# Side-chain requirements for an antibody Fv against a Peptococcus biotin-requiring enzyme

A protein surface made of short strands and acidic loops poses a mixed chemical problem. A binder must satisfy exposed backbone groups, cover small nonpolar patches and accommodate charges of both signs, all at the cost of displacing water. The site studied here, on a biotin-requiring enzyme from Peptococcus (possibly a single domain of it), was such a surface. All structures and outcomes were computed, with each design judged at its predicted interface, and none was measured.

Target sequence: MTTLQMPQLSDDMTEALLCAWLVDEGAHFSAGEALYEVETDKVVAQIEADHAGTLLRQLAEAGEPVPCGADVAEVRYDDR

Starting Fv: VH: DVQLQESGPSLVKPSQTLSLTCSVTGDSISSQTWSWIRKFPGNRLEYMGFVFYDGDTYYNPSLKSRISITRDTSKNQYYLDLNSVTTEDTATYYCANFPLKYWGQGTLVTVSA VL: DIVLTQSPATLSVTPGNSVSLSCRASQSISRQLHWYQQKSHESPRLLIKYAKRLESGIPSRFSGSGSGTDFTLSINSVETEDFGMYFCQQKYSLPFTFGGGTKLEIK

This is the structural model for those sequences.
Amino acid sequence: MTTLQMPQLSDDMTEALLCAWLVDEGAHFSAGEALYEVETDKVVAQIEADHAGTLLRQLAEAGEPVPCGADVAEVRYDDR
Amino acid sequence: DVQLQESGPSLVKPSQTLSLTCSVTGDSISSQTWSWIRKFPGNRLEYMGFVFYDGDTYYNPSLKSRISITRDTSKNQYYLDLNSVTTEDTATYYCANFPLKYWGQGTLVTVSA
Amino acid sequence: DIVLTQSPATLSVTPGNSVSLSCRASQSISRQLHWYQQKSHESPRLLIKYAKRLESGIPSRFSGSGSGTDFTLSINSVETEDFGMYFCQQKYSLPFTFGGGTKLEIK
Repeated sequence: MTTLQMPQLSDDMTEALLCAWLVDEGAHFSAGEALYEVETDKVVAQIEADHAGTLLRQLAEAGEPVPCGADVAEVRYDDR
Repeated sequence: DVQLQESGPSLVKPSQTLSLTCSVTGDSISSQTWSWIRKFPGNRLEYMGFVFYDGDTYYNPSLKSRISITRDTSKNQYYLDLNSVTTEDTATYYCANFPLKYWGQGTLVTVSA
Repeated sequence: DIVLTQSPATLSVTPGNSVSLSCRASQSISRQLHWYQQKSHESPRLLIKYAKRLESGIPSRFSGSGSGTDFTLSINSVETEDFGMYFCQQKYSLPFTFGGGTKLEIK
């Protein structure tokens, strides 16, 4: 089980808006698959999976501002 | 439009194995994680376990030595086996996806001599 | 195991009135609390996930609140189709557990 945190997408970023979840809880995803979409004052970005796995929990809500480093998801990566 | 349907016997004798099938339509079972839940008389719900897209499982420790969840991806089905049943296993059994958004209609299984 | 205690066990209400259903956890579960409705001869229906997130297709008269150990499901202006059983469920730690339920019935 691995907890994923909101990444810092730029040097001055302190938080991002979680715009949408692109993968449902319990769903399998491939490496490189977009898991969720975020927005800052500078960018809209999709946050991609580093490895194939299963999304277990959506710890942040769509429409919610989320600080950098805060927990966003719990996943189970394949090849554990 | 994901749909789940339980099937199997409605009556099982004590000490036997309870075996149920969940048939899934509208989604591939290889894209998701799937659960079994049961509801006892008196409205008590128990989460029994789940199976990941790759066949790995989690079982409630209260059932660990007796429960098995398996799947057949070619039939788009997953299964519950519960060994050594007693009358205390009488319940309505549900299959559901992992988030518990899509549920089967439920099947009552009575364990009686 | 995390125990969820729902109260009251039964709630009698005249349609048009509002009600609140309580779920209390035996330890902090953050916002990992979900609500289900089950009417007679039907499967459970997901209403609210993560304490406050209204599921798509659920009427806006349903709402949830709470974090930690104390959670509330609120129904504004109860309608006749709302009568039935209501269960809370935690997904904070395995095994996932359900509350004992609250029966909402017509007064």

Residues are numbered sequentially along each chain, not by an antibody numbering scheme. Each candidate was made from, and compared with, the best design so far, called the baseline.

At the start, heavy-chain S31, Q32 and T33 hydrogen-bonded to the target backbone from E25 to H28. Heavy-chain F52 and Y53 lay against target T54, L56, R76, H28 and D78, with heavy-chain D54 and D56 pairing with R76. The light chain met target E25 and the stretch from R57 to E64.

## The target strand at H28

The first candidate, heavy-chain S31R, left predicted binding essentially unchanged and was not retained. Arginine kept serine's backbone hydrogen bond to target H28, added another bond to that backbone and formed a salt bridge with target E33. Meanwhile, heavy-chain Q32 lost its hydrogen bonds to the target backbone, which may have offset these gains.

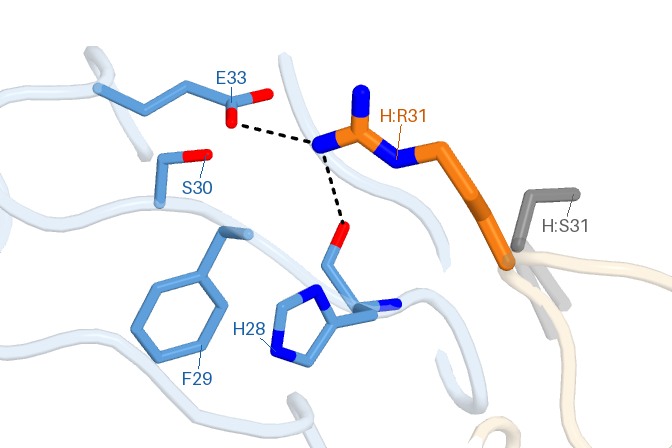
Heavy-chain S31R near target H28 and E33, with the old side chain in gray, the new one in orange and target residues in blue. Each close-up shows one of several predicted models, with close polar atoms joined by dashes; the text counts only contacts that most of the models share.

Heavy-chain S31T with light-chain Q32F ranked better and became the baseline. Threonine preserved the backbone bond to target H28, although heavy-chain Q32 again lost its hydrogen bonds. Where light-chain glutamine had rested on target R57 alone, phenylalanine covered both R57 and L59, and neighboring light-chain R31 gained a bond to the L59 backbone. A flat ring suits leucine and the aliphatic stem of arginine, making this a plausible source of the gain, but the two changes were not separated.

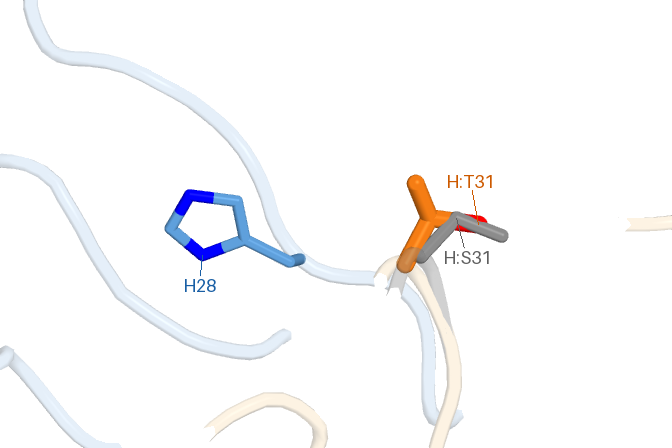
Heavy-chain S31T beside target H28.

## The aromatic residues across the strands

Heavy-chain F52L/Y53I was predicted to be strongly deleterious. In the baseline, F52 lay over target T54 and R76, while Y53 contacted target H28 and D78 and hydrogen-bonded to the latter. With both rings replaced by branched aliphatic groups, the complex could not be modelled reliably. Flat surfaces may have been needed here, at one position or both.

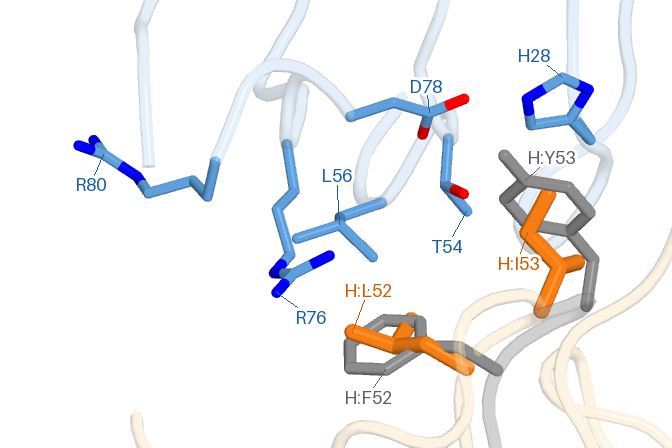
Heavy-chain F52L/Y53I amid target H28, T54, R76 and D78.

Light-chain Y92W reduced predicted binding. Both residues bonded to target R57 through their own backbone, so the larger indole added no contact. Elsewhere, heavy-chain F98 exchanged target L56 for E25, and heavy-chain Y53 gained a hydrogen bond to target H28. These shifts did not clearly explain the decline.

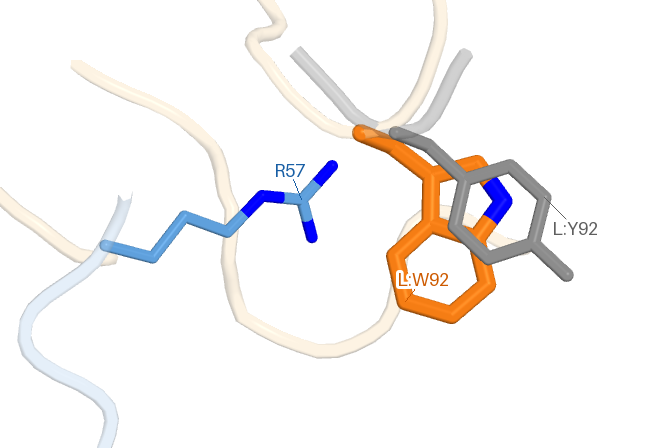
Light-chain Y92W next to target R57.

The heavy-chain pair Q32Y/F98Y was predicted to be neutral. Tyrosine at 32 touched target A27 as glutamine had, and tyrosine at 98 covered target G26 and L56 as phenylalanine had. Neither hydroxyl found a partner, and the baseline stood.

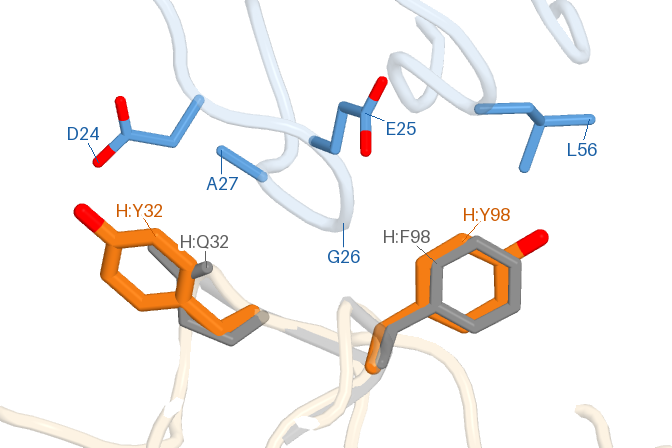
Heavy-chain Q32Y/F98Y near target G26, A27 and L56.

Heavy-chain Y53I/D54E ranked far worse. D54 had formed a salt bridge with target R76 while sitting close to the like charge of target D78. Glutamate kept that charge on a longer arm, and isoleucine removed the neighboring ring. No dependable binding geometry emerged. Y53I was shared with the earlier heavy-chain F52L/Y53I candidate, which cast suspicion on it without isolating it.

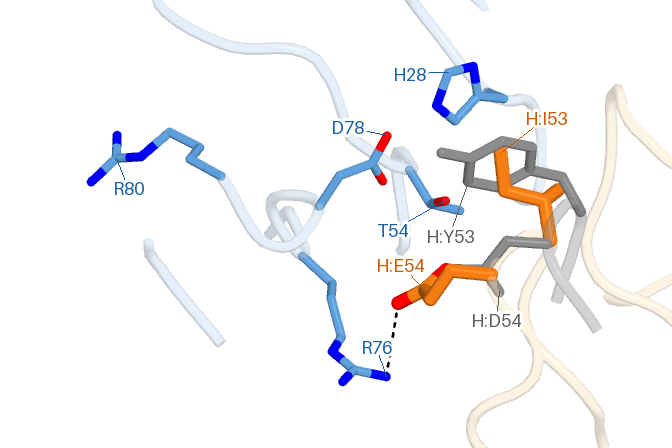
Heavy-chain Y53I/D54E near target H28, R76 and D78.

Combining heavy-chain F52L with the light-chain reversion F32Q gave a design expected to be a much weaker binder. Leucine still reached target T54 and R76, but glutamine only grazed target R57 and L59. Salt bridges from heavy-chain D54 to target R76 and from light-chain R53 to target E61 disappeared, although light-chain R31 regained one with target E64. Removing a ring from each chain may have loosened both sides of the interface.

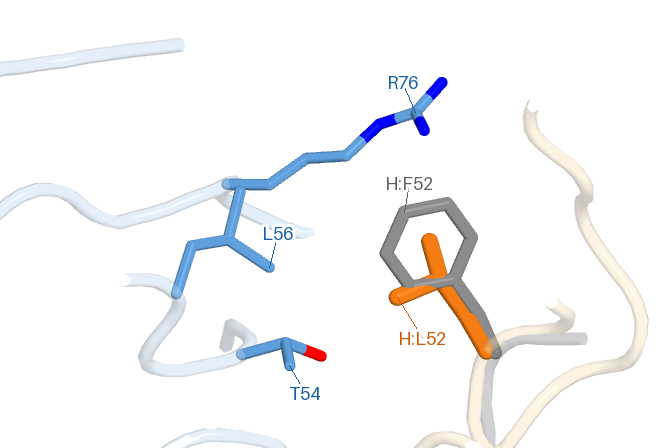
Heavy-chain F52L against target T54, L56 and R76.

## The acidic loops and the patch at T54

With light-chain F32H/Y50R, predicted binding was about the same. Tyrosine at 50 had hydrogen-bonded to and rested on target E25; arginine instead formed salt bridges with target E25 and E61 and a hydrogen bond with target Q58. Histidine at 32 kept target R57 but lost L59. Better charge pairing may have balanced poorer nonpolar coverage, and neither change was kept.

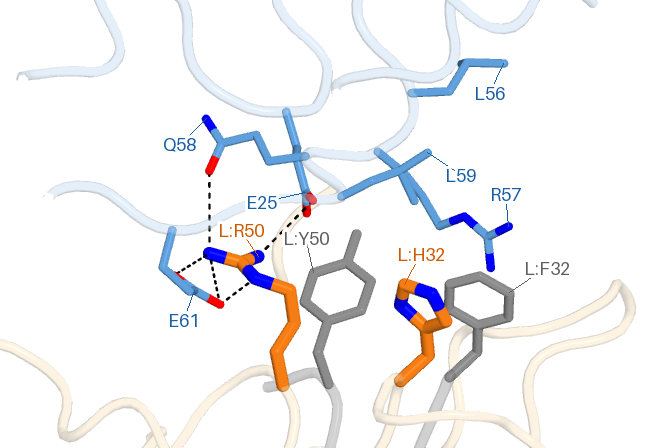
Light-chain F32H/Y50R among target E25, R57, Q58, L59 and E61.

Heavy-chain F52Y was predicted to be deleterious. The ring stayed on target T54 and R76, and its added hydroxyl made no hydrogen bond to the target. Crowding or the cost of desolvating that group could account for the result, though the contacts did not show the cause.

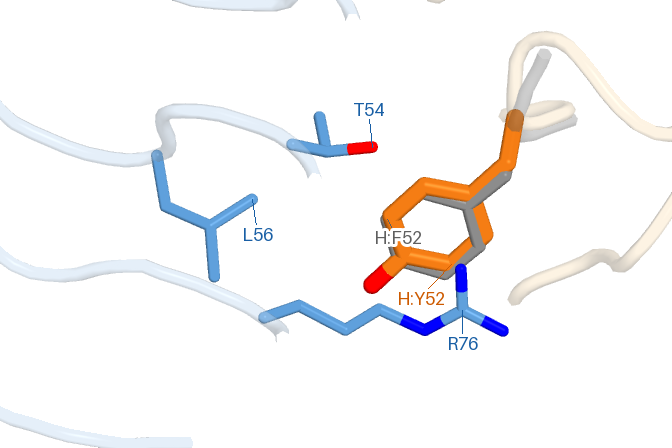
Heavy-chain F52Y over target T54, L56 and R76.

Heavy-chain Y53T/F98S greatly reduced predicted binding. Small polar residues replaced the rings that had covered target H28 and D78 on one side and target G26 and L56 on the other. The Fv could no longer be placed with confidence, plausibly because too much contact surface had been removed.

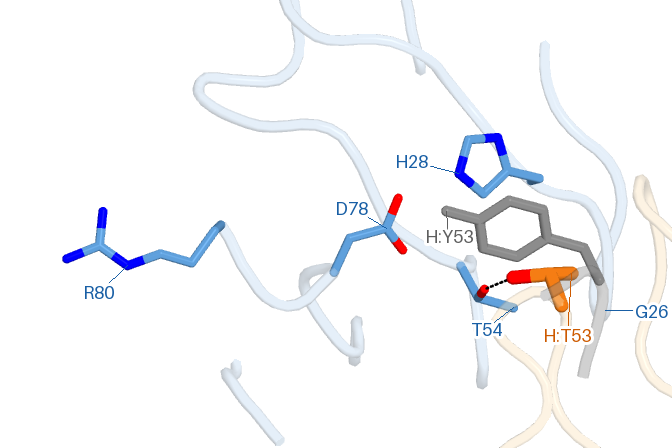
Heavy-chain Y53T near target H28, T54 and D78.

Heavy-chain F52D with light-chain R53Y also ranked far worse. The first change put a carboxylate where a nonpolar ring had covered target T54 and R76, close to two existing binder aspartates. The second removed the positive charge that had paired with target E61. Either could have been costly, and no reliable model of the complex was available to distinguish them.

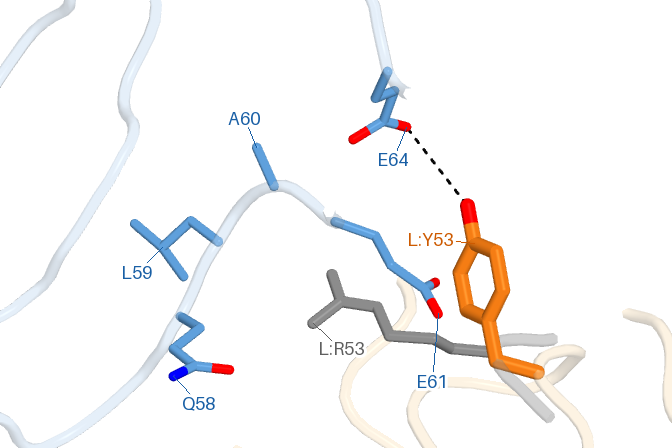
Light-chain R53Y beside target Q58, A60, E61 and E64.

## The H28 edge and the R57 flank

Heavy-chain T31R with light-chain S93D improved predicted binding, and both changes were carried forward. Arginine made the same backbone bond to target H28 as threonine, and neither serine nor aspartate at light-chain 93 touched the target consistently. Heavy-chain Y53 gained a hydrogen bond to H28, heavy-chain D54 no longer lay close to target D78, and heavy-chain F98 lost target L56. Relief of the repulsion between the aspartates may have helped, but the effect appeared indirect and could not be assigned to either change.

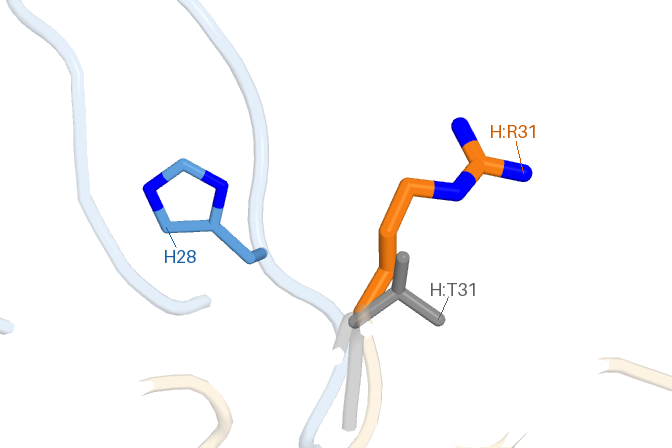
Heavy-chain T31R alongside target H28.

Heavy-chain Y53H ranked level with this baseline and was not adopted. Histidine remained against target H28 but gave up tyrosine's hydrogen bonds and its contact with target D78. This suggested that a ring against H28 mattered more than those particular bonds.

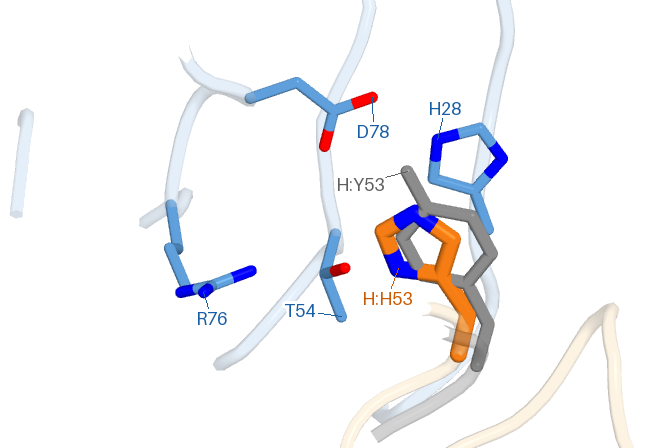
Heavy-chain Y53H between target H28 and D78.

Predicted binding was likewise unchanged by heavy-chain R31K, so arginine stayed. Lysine conserved both the positive charge and the backbone bond to target H28, an interaction that required no guanidinium group.

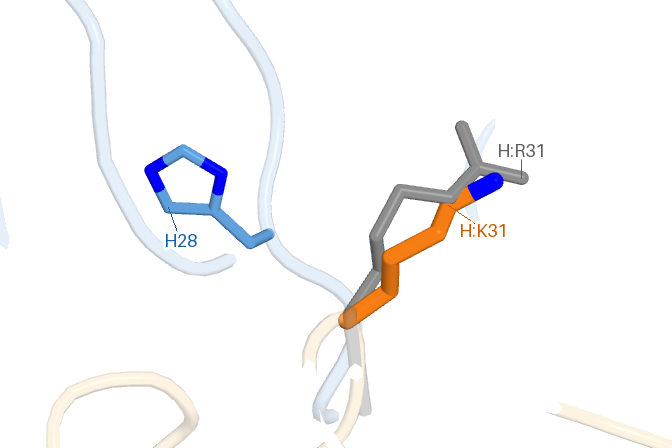
Heavy-chain R31K at target H28.

Heavy-chain R31I/Y53F was expected to be a weaker binder. Isoleucine kept the backbone bond, while phenylalanine lay against target H28 and D78 without hydrogen-bonding to either. Since histidine had lost those bonds at no evident cost, their absence was an incomplete explanation. A wholly nonpolar ring beside a carboxylate, or a hydrophobic replacement for the charge at 31, may have been responsible.

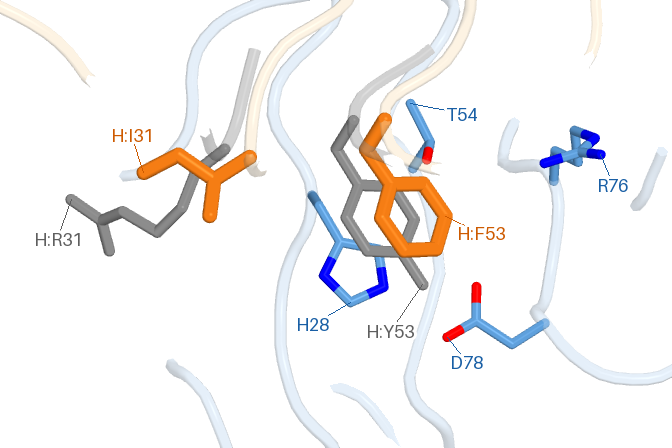
Heavy-chain R31I/Y53F near target H28 and D78.

Light-chain F32N ranked worse. The short amide scarcely reached target R57 and lost L59, both of which phenylalanine had covered. As a single change, it supported the inference that the ring at this position contributed to predicted binding.

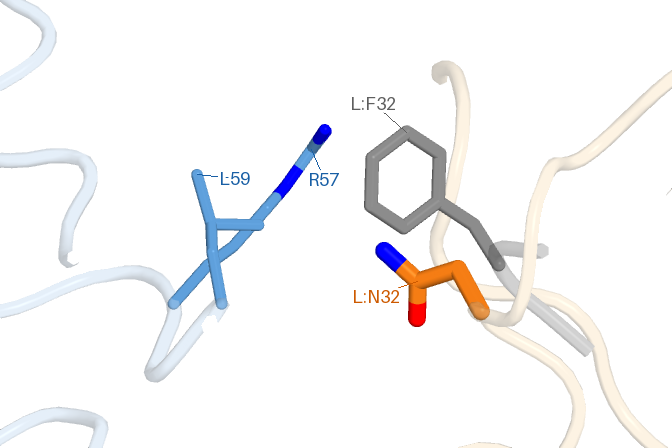
Light-chain F32N facing target R57 and L59.

Heavy-chain F52K with light-chain R31Y was predicted to be highly deleterious. Lysine made only marginal contact with target T54 and none with R76, whose positive charge may have repelled it. Heavy-chain D56 also lost its salt bridge to R76, and heavy-chain Y53 no longer rested on target D78. On the light chain, tyrosine lacked arginine's hydrogen bond to the target L59 backbone, so both changes removed interactions.

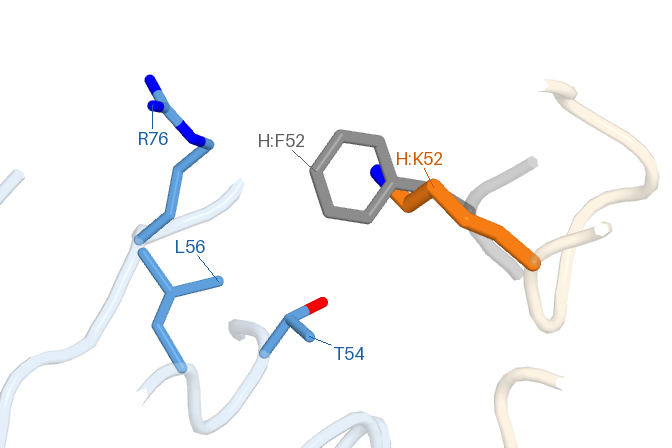
Heavy-chain F52K near target T54, L56 and R76.

Light-chain K91R was predicted to be beneficial and became the baseline. Like lysine, arginine bonded to target R57 through its backbone, and its side chain gained no direct contact. Across the interface, heavy-chain Q32 shifted to lie on target G26 and hydrogen-bond to the A27 backbone. The change may have adjusted how the two chains sat together, though the contacts did not establish this.

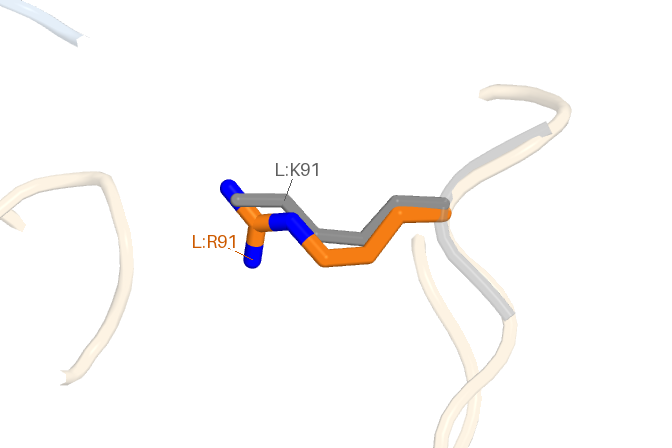
Light-chain K91R, with no target residue near enough to be drawn.

## The interface as a whole

The best design carried heavy-chain S31R and light-chain Q32F/K91R/S93D. It ranked far better than the starting Fv, and its interface was predicted with confidence.

Final Fv: VH: DVQLQESGPSLVKPSQTLSLTCSVTGDSISRQTWSWIRKFPGNRLEYMGFVFYDGDTYYNPSLKSRISITRDTSKNQYYLDLNSVTTEDTATYYCANFPLKYWGQGTLVTVSA VL: DIVLTQSPATLSVTPGNSVSLSCRASQSISRFLHWYQQKSHESPRLLIKYAKRLESGIPSRFSGSGSGTDFTLSINSVETEDFGMYFCQQRYDLPFTFGGGTKLEIK

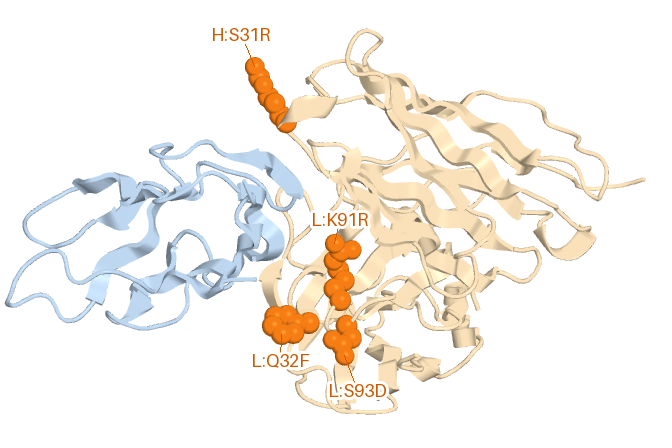
The final complex, with the target in pale blue, the Fv in pale orange and side chains that differ from the start as orange spheres.

The predictions favored backbone hydrogen bonds along target E25 to H28, supplied by heavy-chain residues 31 to 33, together with aromatic cover at three places. Target T54 and R76 were best matched by phenylalanine at heavy-chain 52, where even tyrosine ranked worse. Target H28 suited a polar ring, tyrosine or histidine, at heavy-chain 53. Target R57 and L59 suited phenylalanine at light-chain 32.

Around these rings, the favored design placed complementary charges: heavy-chain D56 against target R76, light-chain R53 against target E61, and light-chain framework K49 against target E25, which also bonded to light-chain Y50. Arginine or lysine served equally at heavy-chain 31, while arginine at light-chain 91 and tyrosine at 92 were preferred for reasons their backbone contacts did not reveal.

The predictions argued against short amides at light-chain 32 and against non-aromatic residues at heavy-chain 52 or 53, although the latter were tested only alongside other changes. Added salt bridges did not reliably improve the ranking, so the results favored keeping the rings and backbone pairing intact before seeking further charge pairs.